The target is an HTH arsR-type domain-containing protein from a Poribacteria bacterium.

Target sequence: MVLFLILCREECCVCELEAITGWEQSRISHQLRLLRLSGLVESRREGKYVIYFVPERIKEDELFRAIYHRAELPSEIVDKIRFVKSLRMRESGETEASRGAMANG

Starting nanobody binder: QVQLQESGGGLVQPGGSLRLSCAASGFTFSLLAMRWYRQAPGEEREFVAFIVPDGATINYADSVKGRFTISRDNGKNTLYLQMNSLKPEDTAVYFCVAQRIRGPRSWGQGTQVTVSS

All structures and outcomes here are computed predictions, and none has been measured by experiment.

## Candidate 1

Does Phe27Glu + Arg105His affect how the binder binds the target? It seems to: predicted binding weakens relative to the parent, meaning the best design so far.

In the parent, binder Phe27 in CDR1 rests against target Glu91 and Glu94, while Arg105 in CDR3 hydrogen-bonds to target Gln25. The candidate cannot be placed reliably on the target. A glutamate beside two others could be repelled, but losing the arginine may also matter. Neither edit is kept.

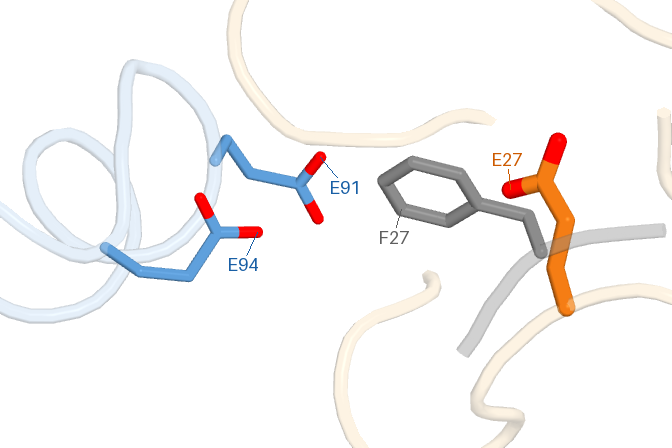
Phe27Glu beside target Glu91 and Glu94, with the old side chain gray, the new one orange and target residues blue. Here and below, any dashes link polar atoms that lie close in one sampled model; the text follows the consensus of the predictions, so the two can differ.

## Candidate 2

Does Val52Thr + Thr57Ile reduce how well the binder holds on? Yes, the modelled hold is reduced.

Both positions lie in CDR2, where Val52 touches target Ala19 and Thr57 hydrogen-bonds to target Lys80. Isoleucine lacks threonine's hydroxyl, which could explain the loss, although the new complex is too uncertain to show its contacts. The parent stays.

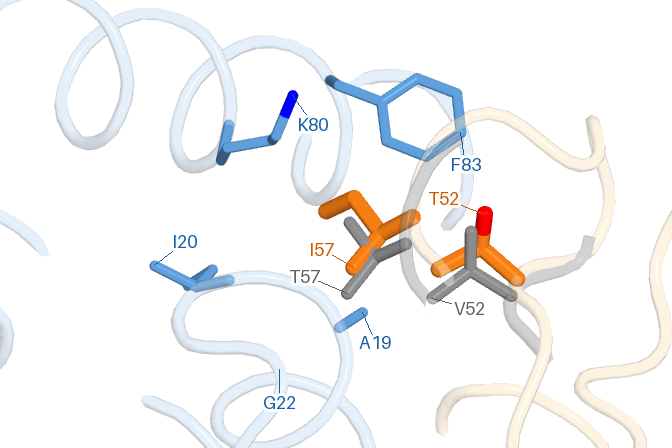
Val52Thr + Thr57Ile near target Ala19, Gly22, Lys80 and Phe83.

## Candidate 3

Can Gly55Ser be ordered without fear of losing binding? By the prediction, yes: binding should improve.

Neither residue at this CDR2 position makes a lasting contact with the target. Nearby, however, binder Val52 gains contact with target Phe83, and binder Thr57 gains a hydrogen bond to the backbone of target Ala19. Serine is less flexible than glycine, so it may steady the loop in a shape that suits its neighbours. This candidate becomes the parent.

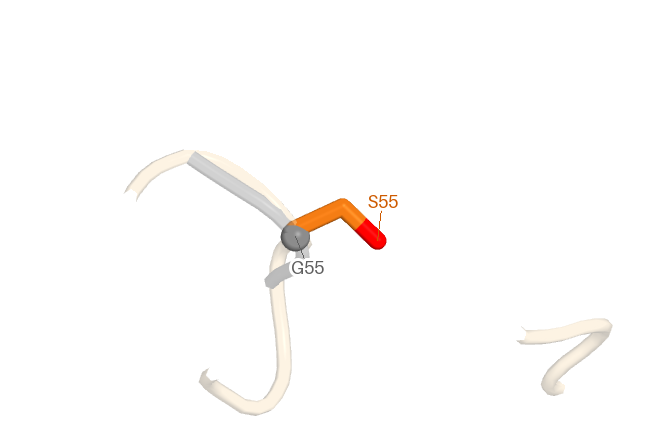
Gly55Ser, with no target residue close enough to be drawn.

## Candidate 4

Does Arg102Leu + Pro104Arg make this a weaker binder? Yes, it is predicted to be much weaker.

Arg102 in CDR3 forms a salt bridge with target Glu16 and hydrogen-bonds to the backbone of target Glu11. It also lies against target Tyr49, Ile51 and the similarly charged Arg88. Leucine cannot supply those polar bonds, and replacing Pro104 may put a positive charge beside its partner, target Lys48. Either could hurt, and no dependable pose emerges to distinguish them. Both edits are dropped.

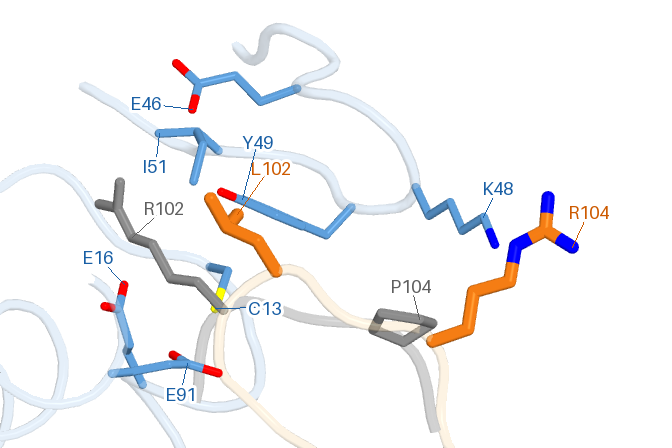
Arg102Leu + Pro104Arg laid onto the parent's pose, near target Glu16, Lys48, Tyr49 and Ile51.

## Candidate 5

Would ordering Arg102Ile + Pro104Glu give a better binder than the parent? No, a far worse one is expected.

Glutamate at binder position 104 could in principle pair with target Lys48, yet the model finds no convincing placement. With opposite charges at 104 both faring badly, suspicion falls on the shared loss of binder Arg102 and its salt bridge. The parent is unchanged.

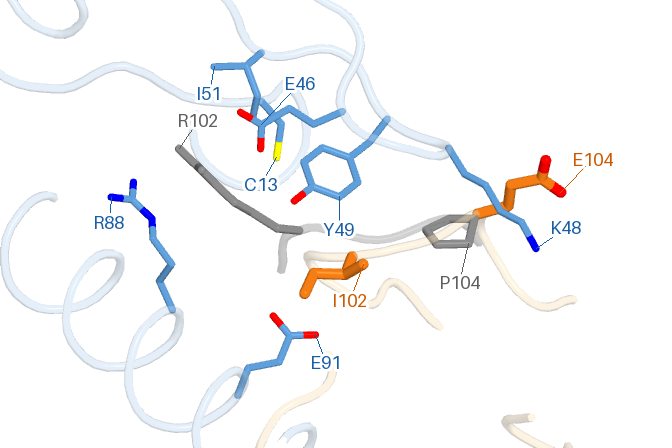
Arg102Ile + Pro104Glu laid onto the parent's pose, near target Lys48, Tyr49, Ile51 and Arg88.

## Candidate 6

In which direction does Arg102Pro push binding? Sharply downward, in the prediction.

This single edit shows that replacing binder Arg102 can be enough to leave the complex without a trustworthy pose. Proline cannot reproduce the bonds to target Glu11 and Glu16, and its ring may also disturb the parent's backbone hydrogen bond to target Glu91. Together with the leucine and isoleucine candidates, it suggests that this site needs a long, positive hydrogen-bond donor. Arg102 stays.

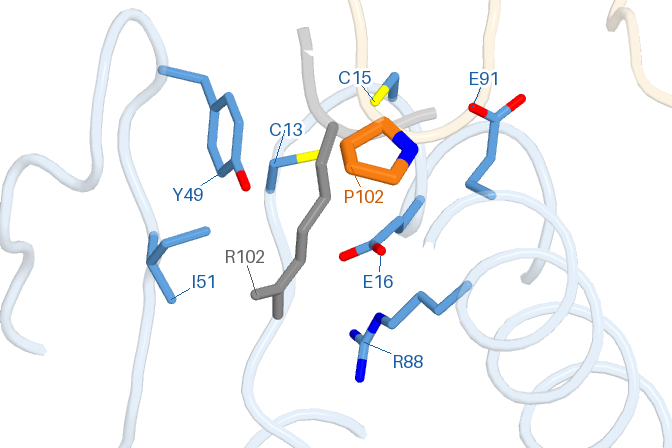
Arg102Pro among target Glu16, Tyr49, Ile51, Arg88 and Glu91.

## Candidate 7

Does Val52Leu + Arg105Tyr have any effect on binding? Apparently so: computed binding weakens greatly.

Binder Val52 fits against target Ala19 and Phe83, and in this parent Arg105 makes a salt bridge with target Glu18 as well as its bond to Gln25. Leucine may crowd the first site, while tyrosine removes the charge from the second. The candidate's own contacts are unresolved, and it is set aside.

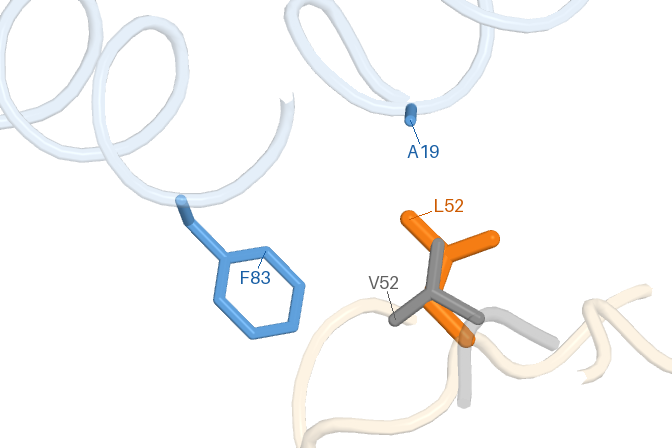
Val52Leu beside target Ala19 and Phe83.

## Candidate 8

Does Asn59Lys + Arg105Val loosen the binder's hold? Yes, the predicted hold is much looser.

Asn59 in CDR2 sits against target Gly22 and hydrogen-bonds to its backbone. Lysine may be too long for that close approach, and valine cannot replace the bonds from binder Arg105 to target Glu18 and Gln25. With two edits and no reliable structure, the cause remains open. Neither is carried forward.

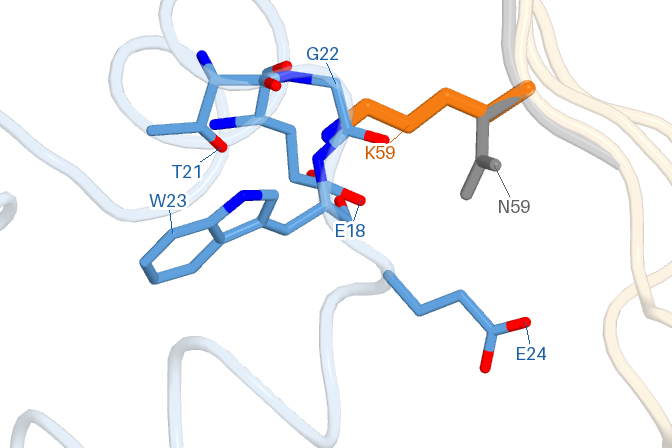
Asn59Lys laid onto the parent's pose, near target Gly22, Trp23 and Glu24.

## Candidate 9

Can Val52Thr + Asp54Asn be ordered without sacrificing binding? Yes, binding is expected to improve.

Binder Thr52 keeps valine's contact with target Ala19 but not Phe83, while Asn54 touches Phe83 as aspartate does. Elsewhere, binder Thr57 settles against Ala19, and binder Pro104 loses contact with target Lys48. A neutral amide may be easier than a charge to bury against an aromatic ring, though neither edit is tested alone.

Val52Thr also appears in candidate 2, which hints that Thr57Ile is the trouble there. Both of the present edits join the parent.

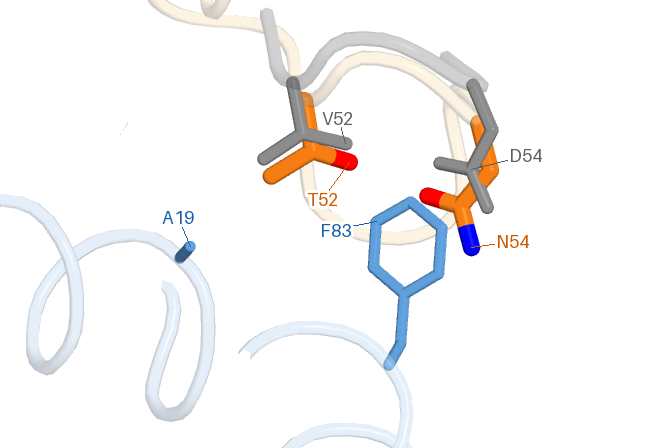
Val52Thr + Asp54Asn beside target Ala19 and Phe83.

## Candidate 10

Is the binder weaker with Phe27His + Pro53Ile? Yes, far weaker, according to the model.

Binder Phe27 only grazes target Glu91 and Glu94 in this parent, whereas Pro53 in CDR2 lies on the hydrophobic pair of target Phe83 and Leu87. Isoleucine is also hydrophobic, so proline's compact shape or rigidity may be what counts. The candidate has no credible pose, and a cost from histidine cannot be excluded. The parent stands.

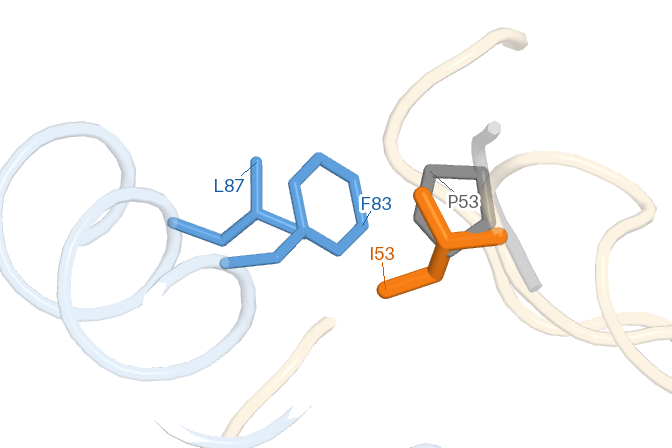
Pro53Ile beside target Phe83 and Leu87.

## Candidate 11

Would Phe50Ile + Arg105Lys deliver a better binder? No, the prediction is for a much worse one.

Phe50 in CDR2 covers target Glu18 and Ala19, and binder Arg105 hydrogen-bonds to target Gln25. The edits preserve hydrophobicity and positive charge respectively, yet the binder's placement becomes uncertain. Shape and reach probably matter at one or both sites. Both edits are discarded.

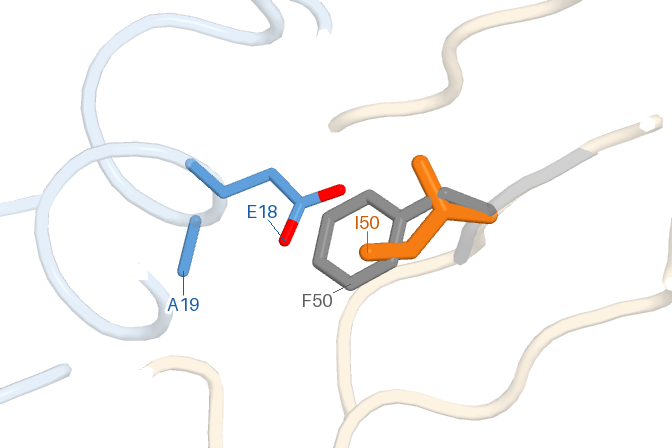
Phe50Ile laid onto the parent's pose, beside target Glu18 and Ala19.

## Candidate 12

Which way does Thr28Asn + Ala33Leu move binding? Upward, by the computation.

In CDR1, Ala33 scarcely reaches target Cys15, while the longer leucine packs against it. Binder Asn28 still touches target Glu94 but lacks threonine's hydrogen bond to it. Binder Leu31 also gains contact with target Leu87, and the backbone of binder Ala56 bonds to target Lys80. Filling space beside Cys15 plausibly outweighs the lost bond, although the two edits are not separated. This candidate is the new parent.

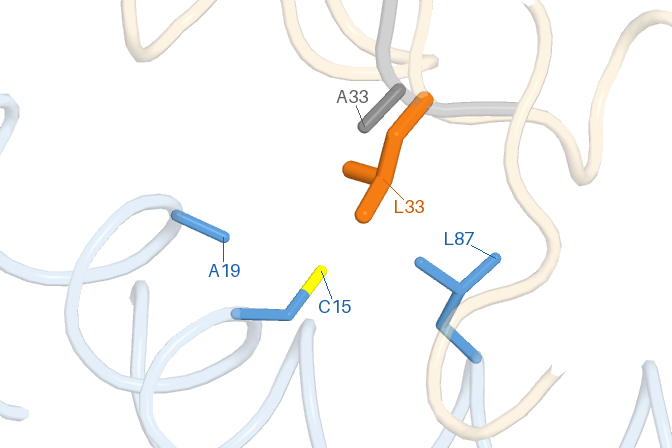
Ala33Leu near target Cys15, Ala19 and Leu87.

## Candidate 13

Does Asn54Lys + Thr57Val change how well the binder binds? It seems to: modelled binding falls steeply.

Binder Lys54 still touches target Phe83 but brings a positive charge close to target Arg90. Binder Val57 touches target Lys80, giving up threonine's packing on target Ala19 and the hydrogen bond to its backbone. The bond from binder Ala56 to Lys80 goes too. Repulsion and the missing hydroxyl may both contribute, despite a new backbone bond from binder Ile101 to target Glu91. The parent is retained.

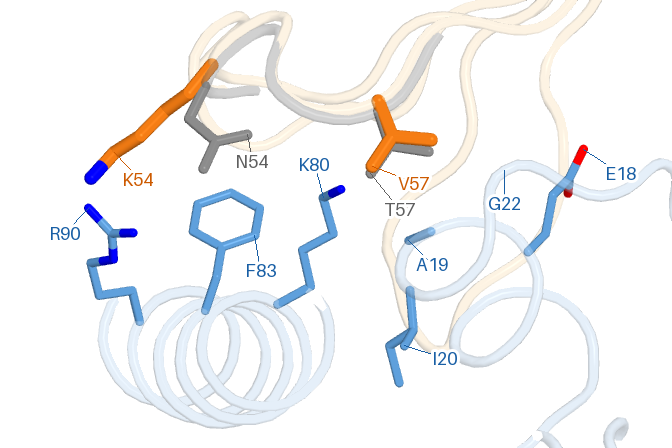
Asn54Lys + Thr57Val near target Ala19, Lys80, Phe83 and Arg90.

## Candidate 14

Does Leu31Val + Asn54Arg reduce the binder's grip? Yes, the predicted grip is greatly reduced.

Leu31 in CDR1 spans target Leu87, Arg90 and Glu94, but the shorter valine reaches only Arg90. Binder Phe27 also loses its contacts with target Glu91 and Glu94, while binder Arg54 keeps asparagine's contact with target Phe83. Thinner packing along this target helix is a likely cause, though a large positive residue at 54 may add to it. Neither edit is adopted.

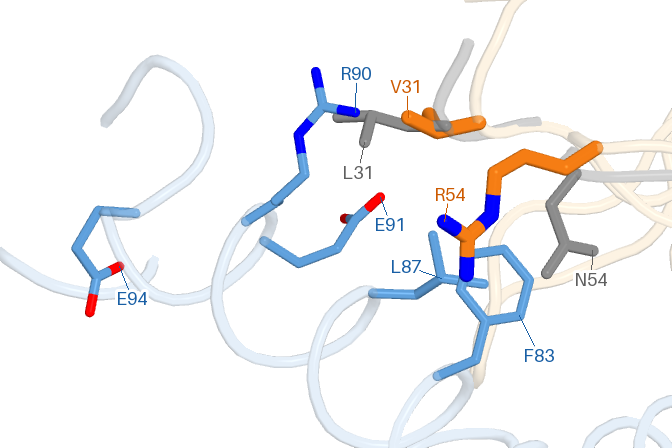
Leu31Val + Asn54Arg near target Phe83, Leu87, Arg90 and Glu94.

## Candidate 15

Can Phe50Leu be ordered without risking binding? No, binding is predicted to drop.

Leucine keeps phenylalanine's contact with target Glu18 but loses Ala19, and binder Leu33 comes away from target Cys15. Binder Arg102 gains a salt bridge with target Glu46 and a backbone bond to Glu91, which apparently do not compensate. Because this edit stands alone, it suggests that the broad aromatic ring itself is useful. Phe50 is kept.

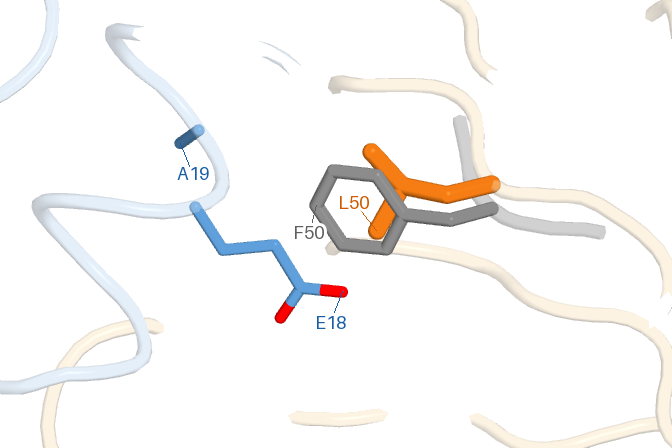
Phe50Leu beside target Glu18 and Ala19.

## Candidate 16

Does Asn54Asp + Thr57Ile make for a weaker binder? Yes, a much weaker one in the model.

Binder position 54 regains its original charge and still touches target Phe83. Like valine in candidate 13, Ile57 trades threonine's contacts with target Ala19 for contact with Lys80. Again binder Ala56 loses its bond to Lys80, and binder Ile101 gains one to target Glu91. The repetition points to the hydroxyl of Thr57, although position 54 changes both times. The parent remains.

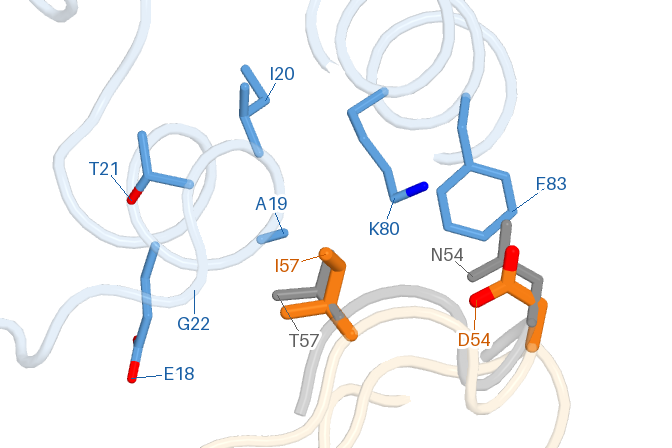
Asn54Asp + Thr57Ile near target Ala19, Lys80 and Phe83.

## What the predictions favor

The best design is candidate 12, which carries Thr28Asn + Ala33Leu + Val52Thr + Asp54Asn + Gly55Ser. It is predicted to bind far better than the starting design, with moderate confidence in its modelled interface.

Final sequence: QVQLQESGGGLVQPGGSLRLSCAASGFNFSLLLMRWYRQAPGEEREFVAFITPNSATINYADSVKGRFTISRDNGKNTLYLQMNSLKPEDTAVYFCVAQRIRGPRSWGQGTQVTVSS

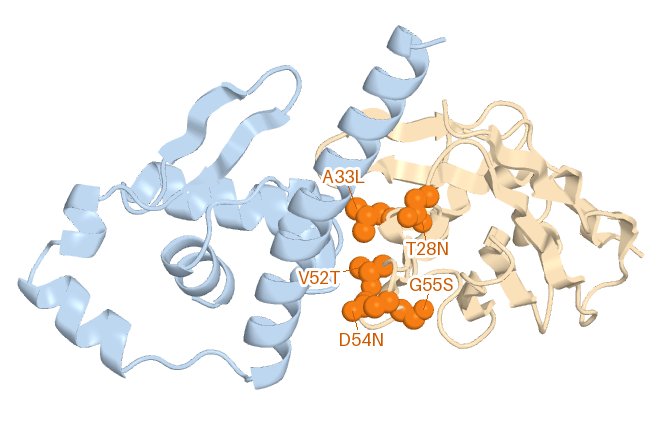
The whole final complex, with the target pale blue, the binder pale orange and side chains that differ from the start as orange spheres.

The predictions favor a binder that meets the target's glutamates with arginines. Binder Arg35, Arg100 and Arg102 pair with target Glu18, Glu91 and Glu16 respectively, though of these only Arg102 is tested.

They also favor well-fitted hydrophobic side chains: binder Phe50 over target Glu18 and Ala19 and, on the evidence of paired edits, Leu33 against target Cys15, Pro53 on target Phe83 and Leu87, and Leu31 along the same helix. In CDR2, they lean toward small, neutral polar residues: threonine at 52, asparagine at 54, serine at 55, and threonine at 57 to bond with the backbone of target Ala19.

The predictions argue most directly against replacing binder Arg102 or shrinking Phe50. Paired edits also warn against removing the hydroxyl at 57, putting a charge at 54, shortening Leu31, or replacing Phe27, Pro53 or Asn59. Every candidate that replaces Arg105 fares worse too, although that residue is never edited alone and is not among the final design's contacts.